# A nanobody against a bacterial DUF1737 domain

The binder covers a mixed surface on a small bacterial DUF1737 domain-containing protein: the acidic start of a helix, a hydrophobic patch on the neighboring strands, and a lysine-bearing helix near the C-terminus. It is a nanobody (VHH) of 126 residues, numbered sequentially like the target rather than by an antibody scheme.

Target sequence: MPKYYIKSGQIKFILDSPDETSAILAALKHYKGKGMVTGPKICVSETGFDYNDKSICDDTDKYMKKV

Starting nanobody: QVQLVESGGGLVQAGGSLRLSCAASGNTFFTGSMGWYRQTPGSQRELVATIDVDDGDFAGNTNYVDSVKGRFTISGDNAKNTVYLQMSSLKPEDTAVYYCNLRLRGRFSGRTYDYWGQGTQVTVSS

Here is the predicted structure of the unmutated complex.
Amino acid sequence: MPKYYIKSGQIKFILDSPDETSAILAALKHYKGKGMVTGPKICVSETGFDYNDKSICDDTDKYMKKV
Amino acid sequence: QVQLVESGGGLVQAGGSLRLSCAASGNTFFTGSMGWYRQTPGSQRELVATIDVDDGDFAGNTNYVDSVKGRFTISGDNAKNTVYLQMSSLKPEDTAVYYCNLRLRGRFSGRTYDYWGQGTQVTVSS
Repeated sequence: MPKYYIKSGQIKFILDSPDETSAILAALKHYKGKGMVTGPKICVSETGFDYNDKSICDDTDKYMKKV
Repeated sequence: QVQLVESGGGLVQAGGSLRLSCAASGNTFFTGSMGWYRQTPGSQRELVATIDVDDGDFAGNTNYVDSVKGRFTISGDNAKNTVYLQMSSLKPEDTAVYYCNLRLRGRFSGRTYDYWGQGTQVTVSS
């Protein structure tokens, strides 16, 4: 399974998952109820985030409504 | 993870009709397609019909292999996360194992992720 790096606001998560959408939902479910705050965007990478980050991002709320 | 369960296959006389169902469970929030492929022994799996999915909702765009146009109709039910294949005017050459497919196009990775059902036998006799 691929490894995914996921970030949104205070959320920073690394996991193995069968697909990227499952990875995002698992990360958001993990932090739900733990008091950590997501940002307006959620970004996903298979290689990590660095200074010159060109990661693809999407609206966090799209995924939060499925959590 | 996605799980796909097909139903509705069986034995039918030529000229008859069947409706296949494929219920998706697990992560159904995706953009890509759902559809049906079929396979006979010794041949590659052949596309039959697809319906586009946009953020978990069936988008209305459909595609069919020429041999089934006018006879088969694919449709989706958002509430049940289920896709249907209505097969009419069935011919012996439609005999195959029909597999449900869910194809997720990853917007972040650019990857295509394919999920398959176990298949359901359709047999059309003369």

All structures and outcomes here come from computer prediction, and none has been measured in a lab. Mutations are always in the binder, and each variant is built on and compared with the baseline, the best design up to that point.

## The target's C-terminal helix and the loop edges

F29L shrinks a CDR1 side chain that lies against target K62, Y63 and K66. The predicted effect is negative. The variant has no reliable placement on the target, so its contacts are unknown; in this setting, leucine may cover the tyrosine and lysine stems less well than a ring does.

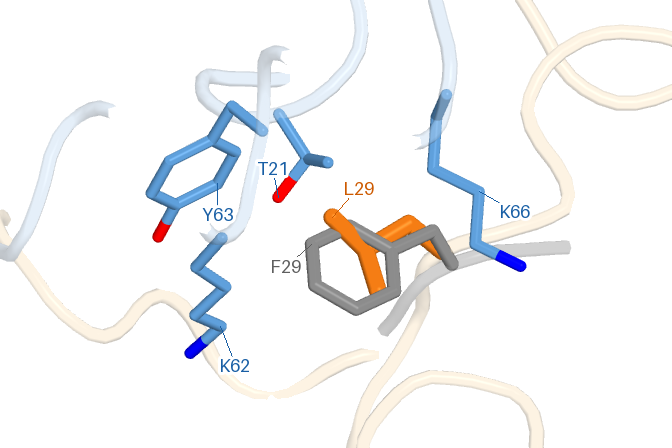
F29L near target T21, K62, Y63 and K66, with the old side chain gray, the new one orange and target residues blue. The close-ups each come from a single predicted structure, whose polar contacts are dashed; some don't hold up in repeat predictions, and the text doesn't count them.

Y115N replaces a CDR3 tyrosine that hydrogen-bonds to target D19. It comes out behind in the prediction, with no dependable pose. Asparagine can also donate a hydrogen bond, but it is probably too short to reach the carboxylate.

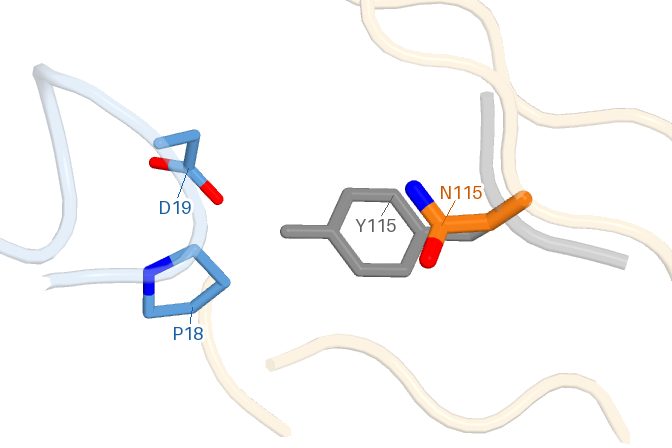
Y115N beside target P18 and D19.

The next variant combines T31D in CDR1 with G106S and G110S in CDR3. Binder G106 only grazes target E20, and T31 and G110 make no consistent contact. Their joint predicted effect is negative, and the docking becomes uncertain. Contacts do not explain this, though the glycines may allow backbone angles that the loop needs.

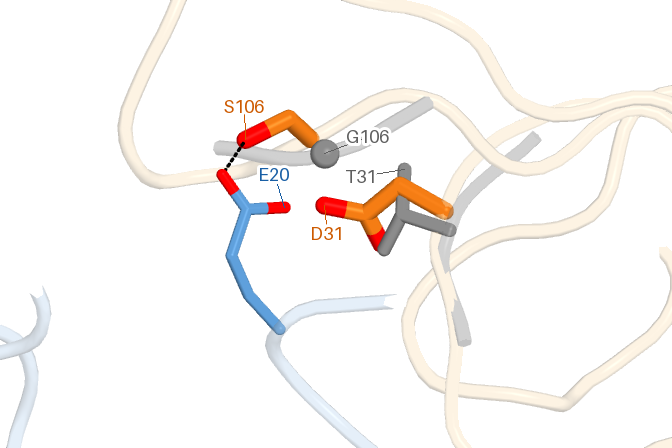
G106S and T31D, with target E20.

## CDR3 and the acidic patch around target E20

S109T adds a methyl group to a CDR3 residue that holds target E20 through both a backbone and a side-chain hydrogen bond. This variant comes out ahead in the prediction and becomes the baseline. Threonine keeps both bonds and nestles against target E20 and E46, while binder Y113 also settles against E20. The methyl probably fills spare room without disturbing the hydroxyl.

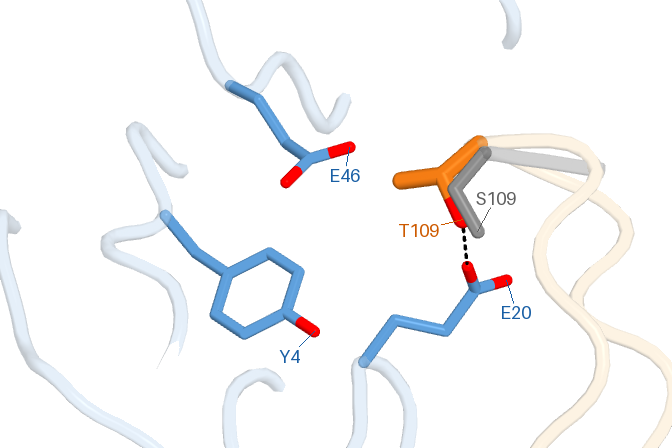
S109T among target Y4, E20 and E46.

L104D puts an acid in place of the CDR3 leucine resting on target D19. The predicted effect is negative. The new carboxylate sits close to that of D19, so repulsion and lost packing are the likely costs. A new contact between binder R111 and target P2 does not make up for them.

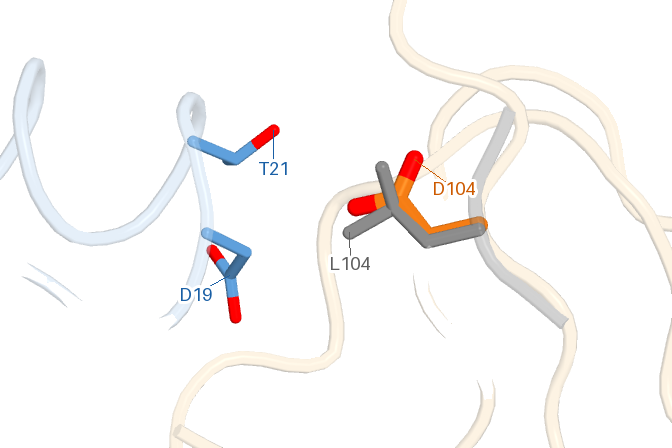
L104D next to target D19 and T21.

G106S is paired with T109S, changing the glycine that brushes target E20 and the threonine that bonds to E20 and touches E46. The pair falls far behind in the prediction and cannot be placed with confidence. Giving up the helpful methyl plausibly contributes, but serine at 109 is compatible with a pose in the starting design, which casts suspicion on losing the glycine as well.

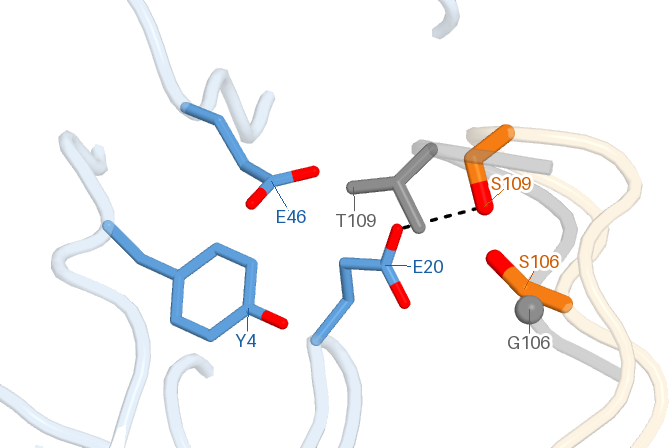
T109S and G106S near target Y4, E20 and E46.

R111L and Y113D alter the returning side of CDR3. Binder R111 forms a salt bridge with target E46, while Y113 hydrogen-bonds to target Y4 and E20 and lies over P18, D19 and E20. The predicted effect is strongly negative, and no trustworthy pose emerges. Removing a positive charge and adding a negative one probably both suit this acidic surface poorly.

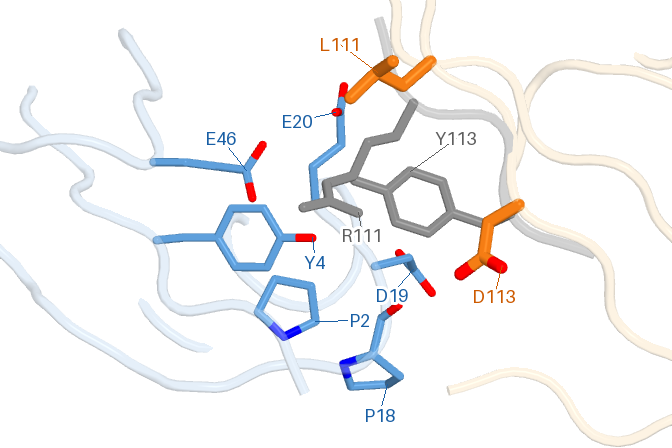
Y113D and R111L, overlaid on the earlier design's pose, with target P2, Y4, P18, D19, E20 and E46.

L104K changes the leucine on target D19, and F108V shortens the phenylalanine nested among target E20, I24, V44, I56, C57, D58 and Y63. Together they come out well behind in the prediction, without a settled binding mode. Valine may be too short to fill the hydrophobic patch, although the lysine could share the blame.

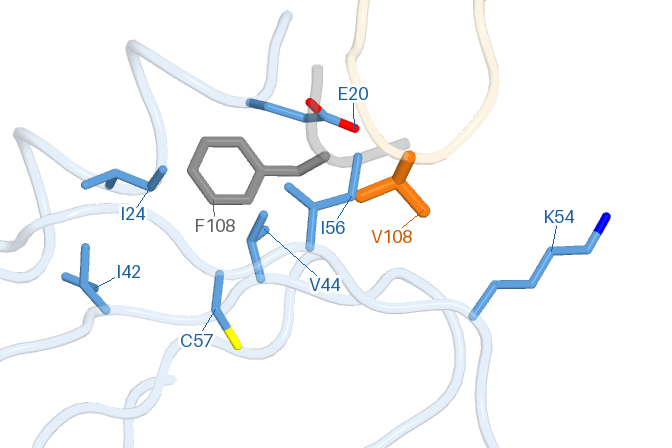
F108V among target E20, I24, I42, V44, I56 and C57.

G106L adds bulk at the glycine beside target E20, and Y113R replaces the tyrosine spanning target Y4, P18, D19 and E20. The result is a large negative predicted effect and an unresolved pose. Arginine's charge looks suitable here, but it may not reproduce the ring's fit, and leucine may crowd the loop.

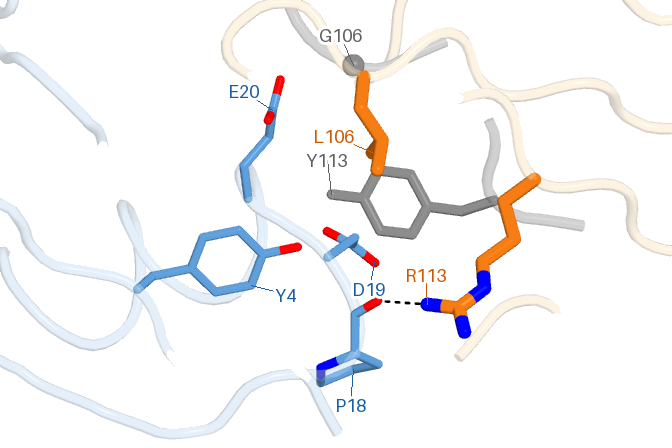
Y113R and G106L near target Y4, P18, D19 and E20.

## The charged residues D58 and K62 of the target

D55E and R107K both preserve charge. Binder D55, in CDR2, forms a salt bridge with target K62. Binder R107 forms one with target D58, sits near the like charge of K62, and bonds to E20 through its backbone. The predicted effect is positive, and both mutations enter the baseline. K107 retains the arginine's contacts, while the longer E55 keeps its bridge and also lies along K62, though it comes near the acidic D58. A better fit between the charged groups is plausible, but neither mutation can be credited alone.

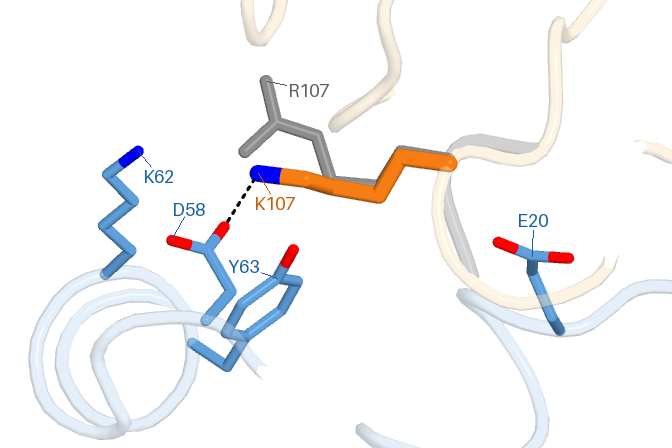
R107K with target E20, D58, K62 and Y63.

## CDR1 and CDR3 across the target's helices

N27T changes a CDR1 asparagine that, in this baseline, only skims target D19, T21, S22 and L25. Alongside it, Y113F removes the hydroxyl that bonds to target Y4 and E20. The variant comes out far behind in the prediction. T27 has no lasting contact, and F113 leans on target P2 instead of the tyrosine's partners. Binder Q1 also loses target P18 and S22, and Y115 loses its bond to D19. This suggests that a whole edge of the interface shifts, perhaps because the hydroxyl no longer anchors it.

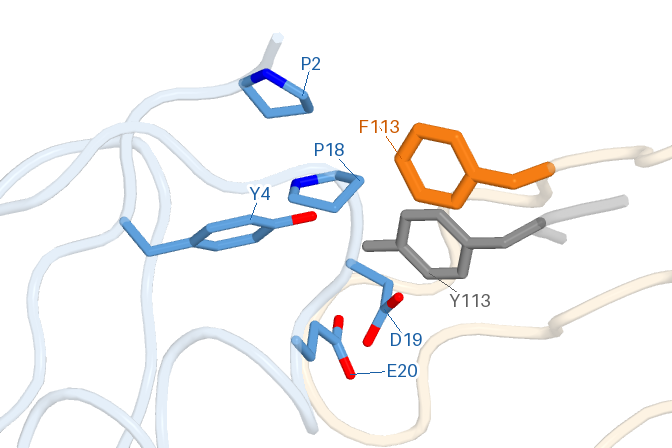
Y113F with target P2, Y4, P18, D19 and E20.

F29W, F108R and R111G change, respectively, the ring against target K62, Y63 and K66, the ring in the hydrophobic patch, and the salt bridge to target E46. Their predicted effect is heavily negative, leaving no credible pose. Placing a charge among target I24, V44 and I56 is probably costly, but the other mutations may matter too.

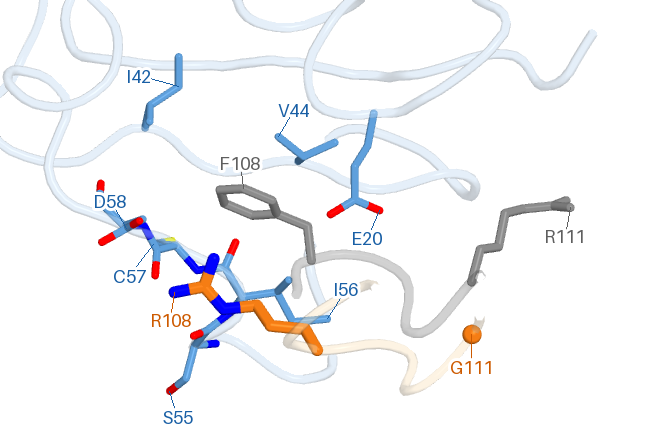
F108R and R111G, overlaid on the earlier design's pose, with target E20, I42, V44, I56, C57 and D58.

F29M, R111K and Y115K act on the contact with the target's C-terminal helix, the bridge to target E46 and the hydrogen bond to target D19. The prediction puts this variant far behind and cannot position it reliably. Both lysines could in principle pair with the nearby acids, so matching charges appears not to be enough.

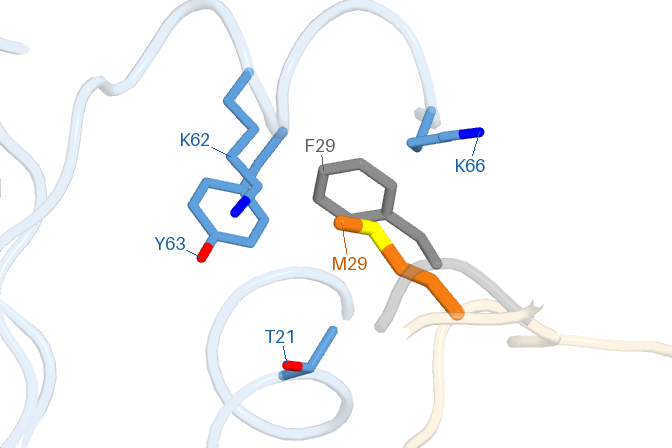
F29M facing target T21, K62, Y63 and K66.

F29V, L104D and Y113F replace the ring on the C-terminal helix, the leucine on target D19 and the tyrosine bonded to target Y4 and E20. The predicted effect is sharply negative, with no firm pose. L104D is already unfavorable alone, and a smaller contact at 29 and a missing hydroxyl at 113 may add to the cost.

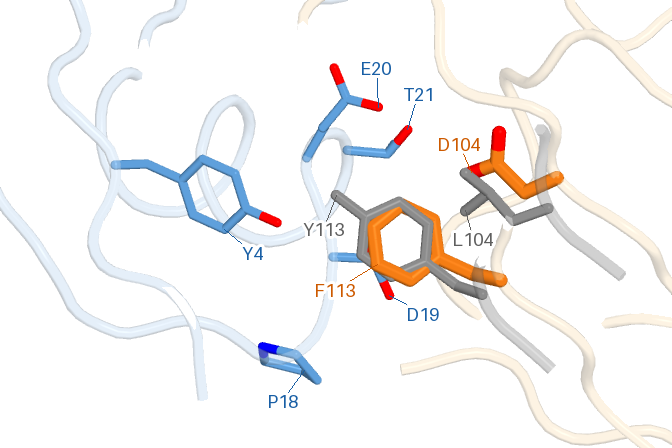
Y113F and L104D near target Y4, P18, D19, E20 and T21.

N27D, F29L and L104Y change the asparagine skimming the helix around target S22, the ring against target K62, Y63 and K66, and the leucine on target D19. This combination comes out ahead in the prediction and is carried forward as the baseline. D27 hydrogen-bonds to target S22 and rests against S22 and L25. L29 keeps the phenylalanine's partners and adds a backbone bond to target T21. Y104 still covers D19 and now hydrogen-bonds to both D19 and T21. Elsewhere, binder Y113 trades its bond to the E20 side chain for one to the backbone and leaves P18, while E55 no longer crowds target D58.

The added hydrogen bonds probably secure the start of the target helix, though no single mutation can be given the credit. F29L alone is unfavorable in the starting design, so its value may depend on its neighbors, or the other mutations may outweigh it.

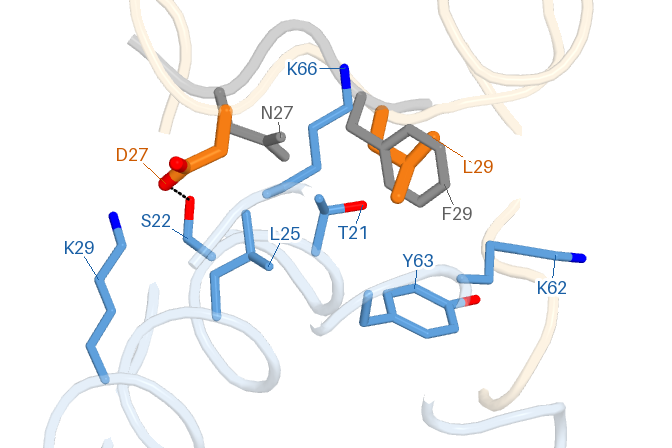
F29L and N27D with target T21, S22, L25, K29, K62, Y63 and K66.

## Target D19, the hydrophobic patch and their neighbors

Y104K replaces the tyrosine that covers target D19 and bonds to D19 and T21. The predicted effect is large and negative. Lysine does form a salt bridge with D19, but the ring's packing and the bond to T21 disappear, and binder Y113 returns to its earlier contacts with target P18 and the E20 side chain. An exposed, flexible ion pair seems a poor substitute for a rigid ring that links neighboring target residues.

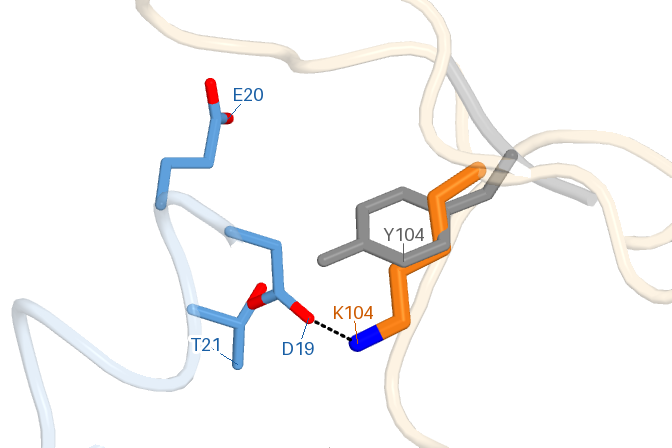
Y104K beside target D19, E20 and T21.

F108L trims the ring lodged among target E20, I24, V44, I56, C57, D58 and Y63. The predicted effect is about neutral, and the baseline keeps phenylalanine. Leucine no longer reaches I24 or Y63 but holds the other contacts, including the backbone bond to E20. Binder Y104 gains a bond to the target T21 backbone, and R111 loses its packing against E46. The patch apparently needs hydrophobic bulk more than aromaticity.

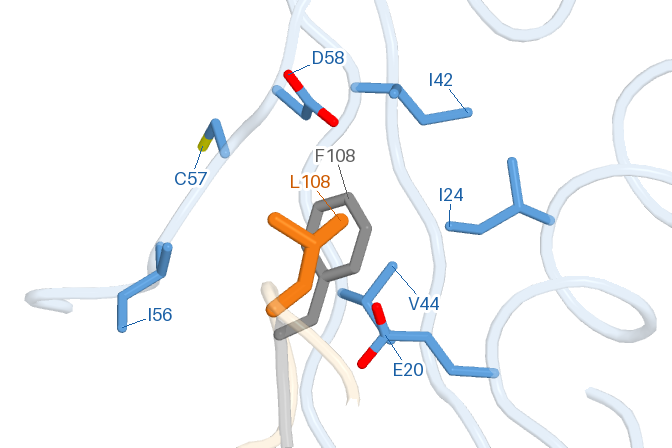
F108L among target E20, I24, I42, V44, I56, C57 and D58.

L29F, G106S and T109S come next. Binder L29 touches the C-terminal helix and bonds to target T21, G106 grazes target E20, and T109 bonds to E20 while lying against Y4, E20 and E46. The variant lands far behind in the prediction, its placement uncertain. The two serine mutations fare similarly without L29F, so this says little about position 29.

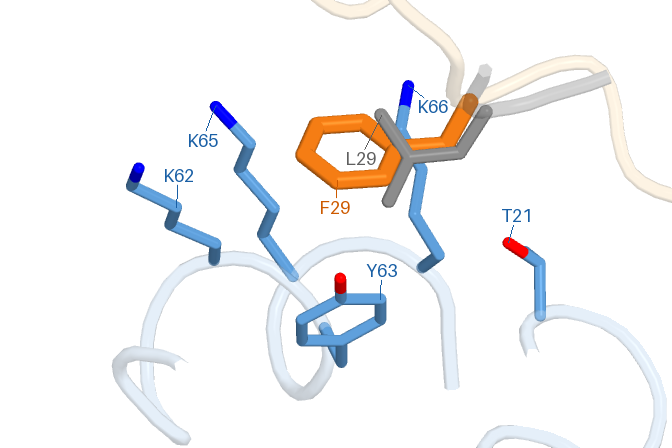
L29F near target T21, K62, Y63, K65 and K66.

T109S and Y115H remove the methyl from the threonine on target E20 and shorten the tyrosine bonded to target D19. Their predicted effect is strongly negative, and the complex has no well-defined pose. Histidine, like asparagine, may fall short of D19, compounding the lost packing at 109.

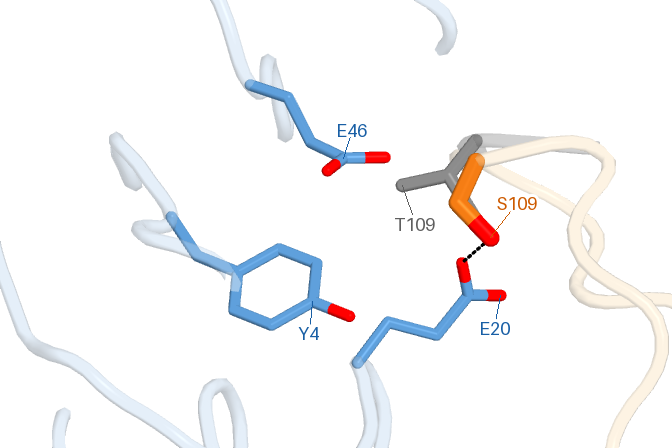
T109S with target Y4, E20 and E46.

## The whole interface

The best design overall carries N27D, F29L, D55E, L104Y, R107K and S109T. It comes out far ahead of the starting nanobody in the prediction, and its interface is modelled with confidence.

Final nanobody: QVQLVESGGGLVQAGGSLRLSCAASGDTLFTGSMGWYRQTPGSQRELVATIDVDEGDFAGNTNYVDSVKGRFTISGDNAKNTVYLQMSSLKPEDTAVYYCNLRYRGKFTGRTYDYWGQGTQVTVSS

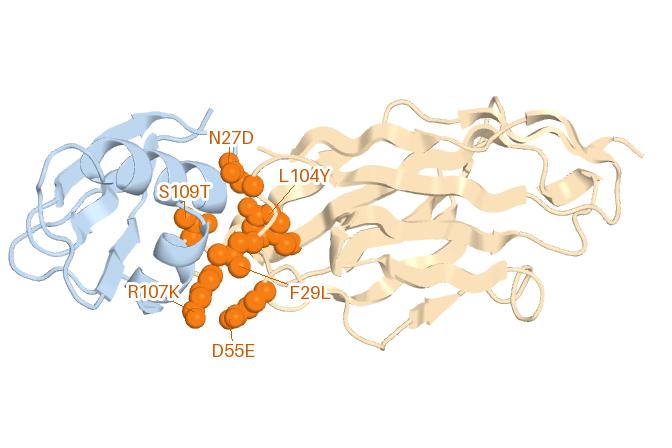
The final complex, with the target pale blue, the binder pale orange and the side chains that differ from the start as orange spheres.

## What this target wants from a binder

The predictions favor a CDR3 that wraps target D19 and E20 in hydrogen bonds from well-packed residues. The backbone of binder positions 107 to 109 holds E20, and threonine does better than serine at 109. Tyrosines at 104, 113 and 115 offer the reach and hydroxyls to engage target D19, T21, Y4 and E20. Position 108 suits a sizable hydrophobic side chain against target V44, I56 and C57, with phenylalanine and leucine about equal.

Around that core, the favored design pairs binder E55 with target K62, K107 with D58, and R111 with E46. In CDR1, it has aspartate at 27 bonding to target S22 and leucine at 29 against the C-terminal helix, a pair supported only in combination with Y104.

The predictions disfavor either charge at 104 and a short side chain at 115. Variants that replace G106, R111 or Y113, or put valine or arginine at 108, also fall behind, although those mutations are seen only alongside others. Acidic as this surface is, the predictions favor fit and well-placed hydrogen bonds over extra positive charge.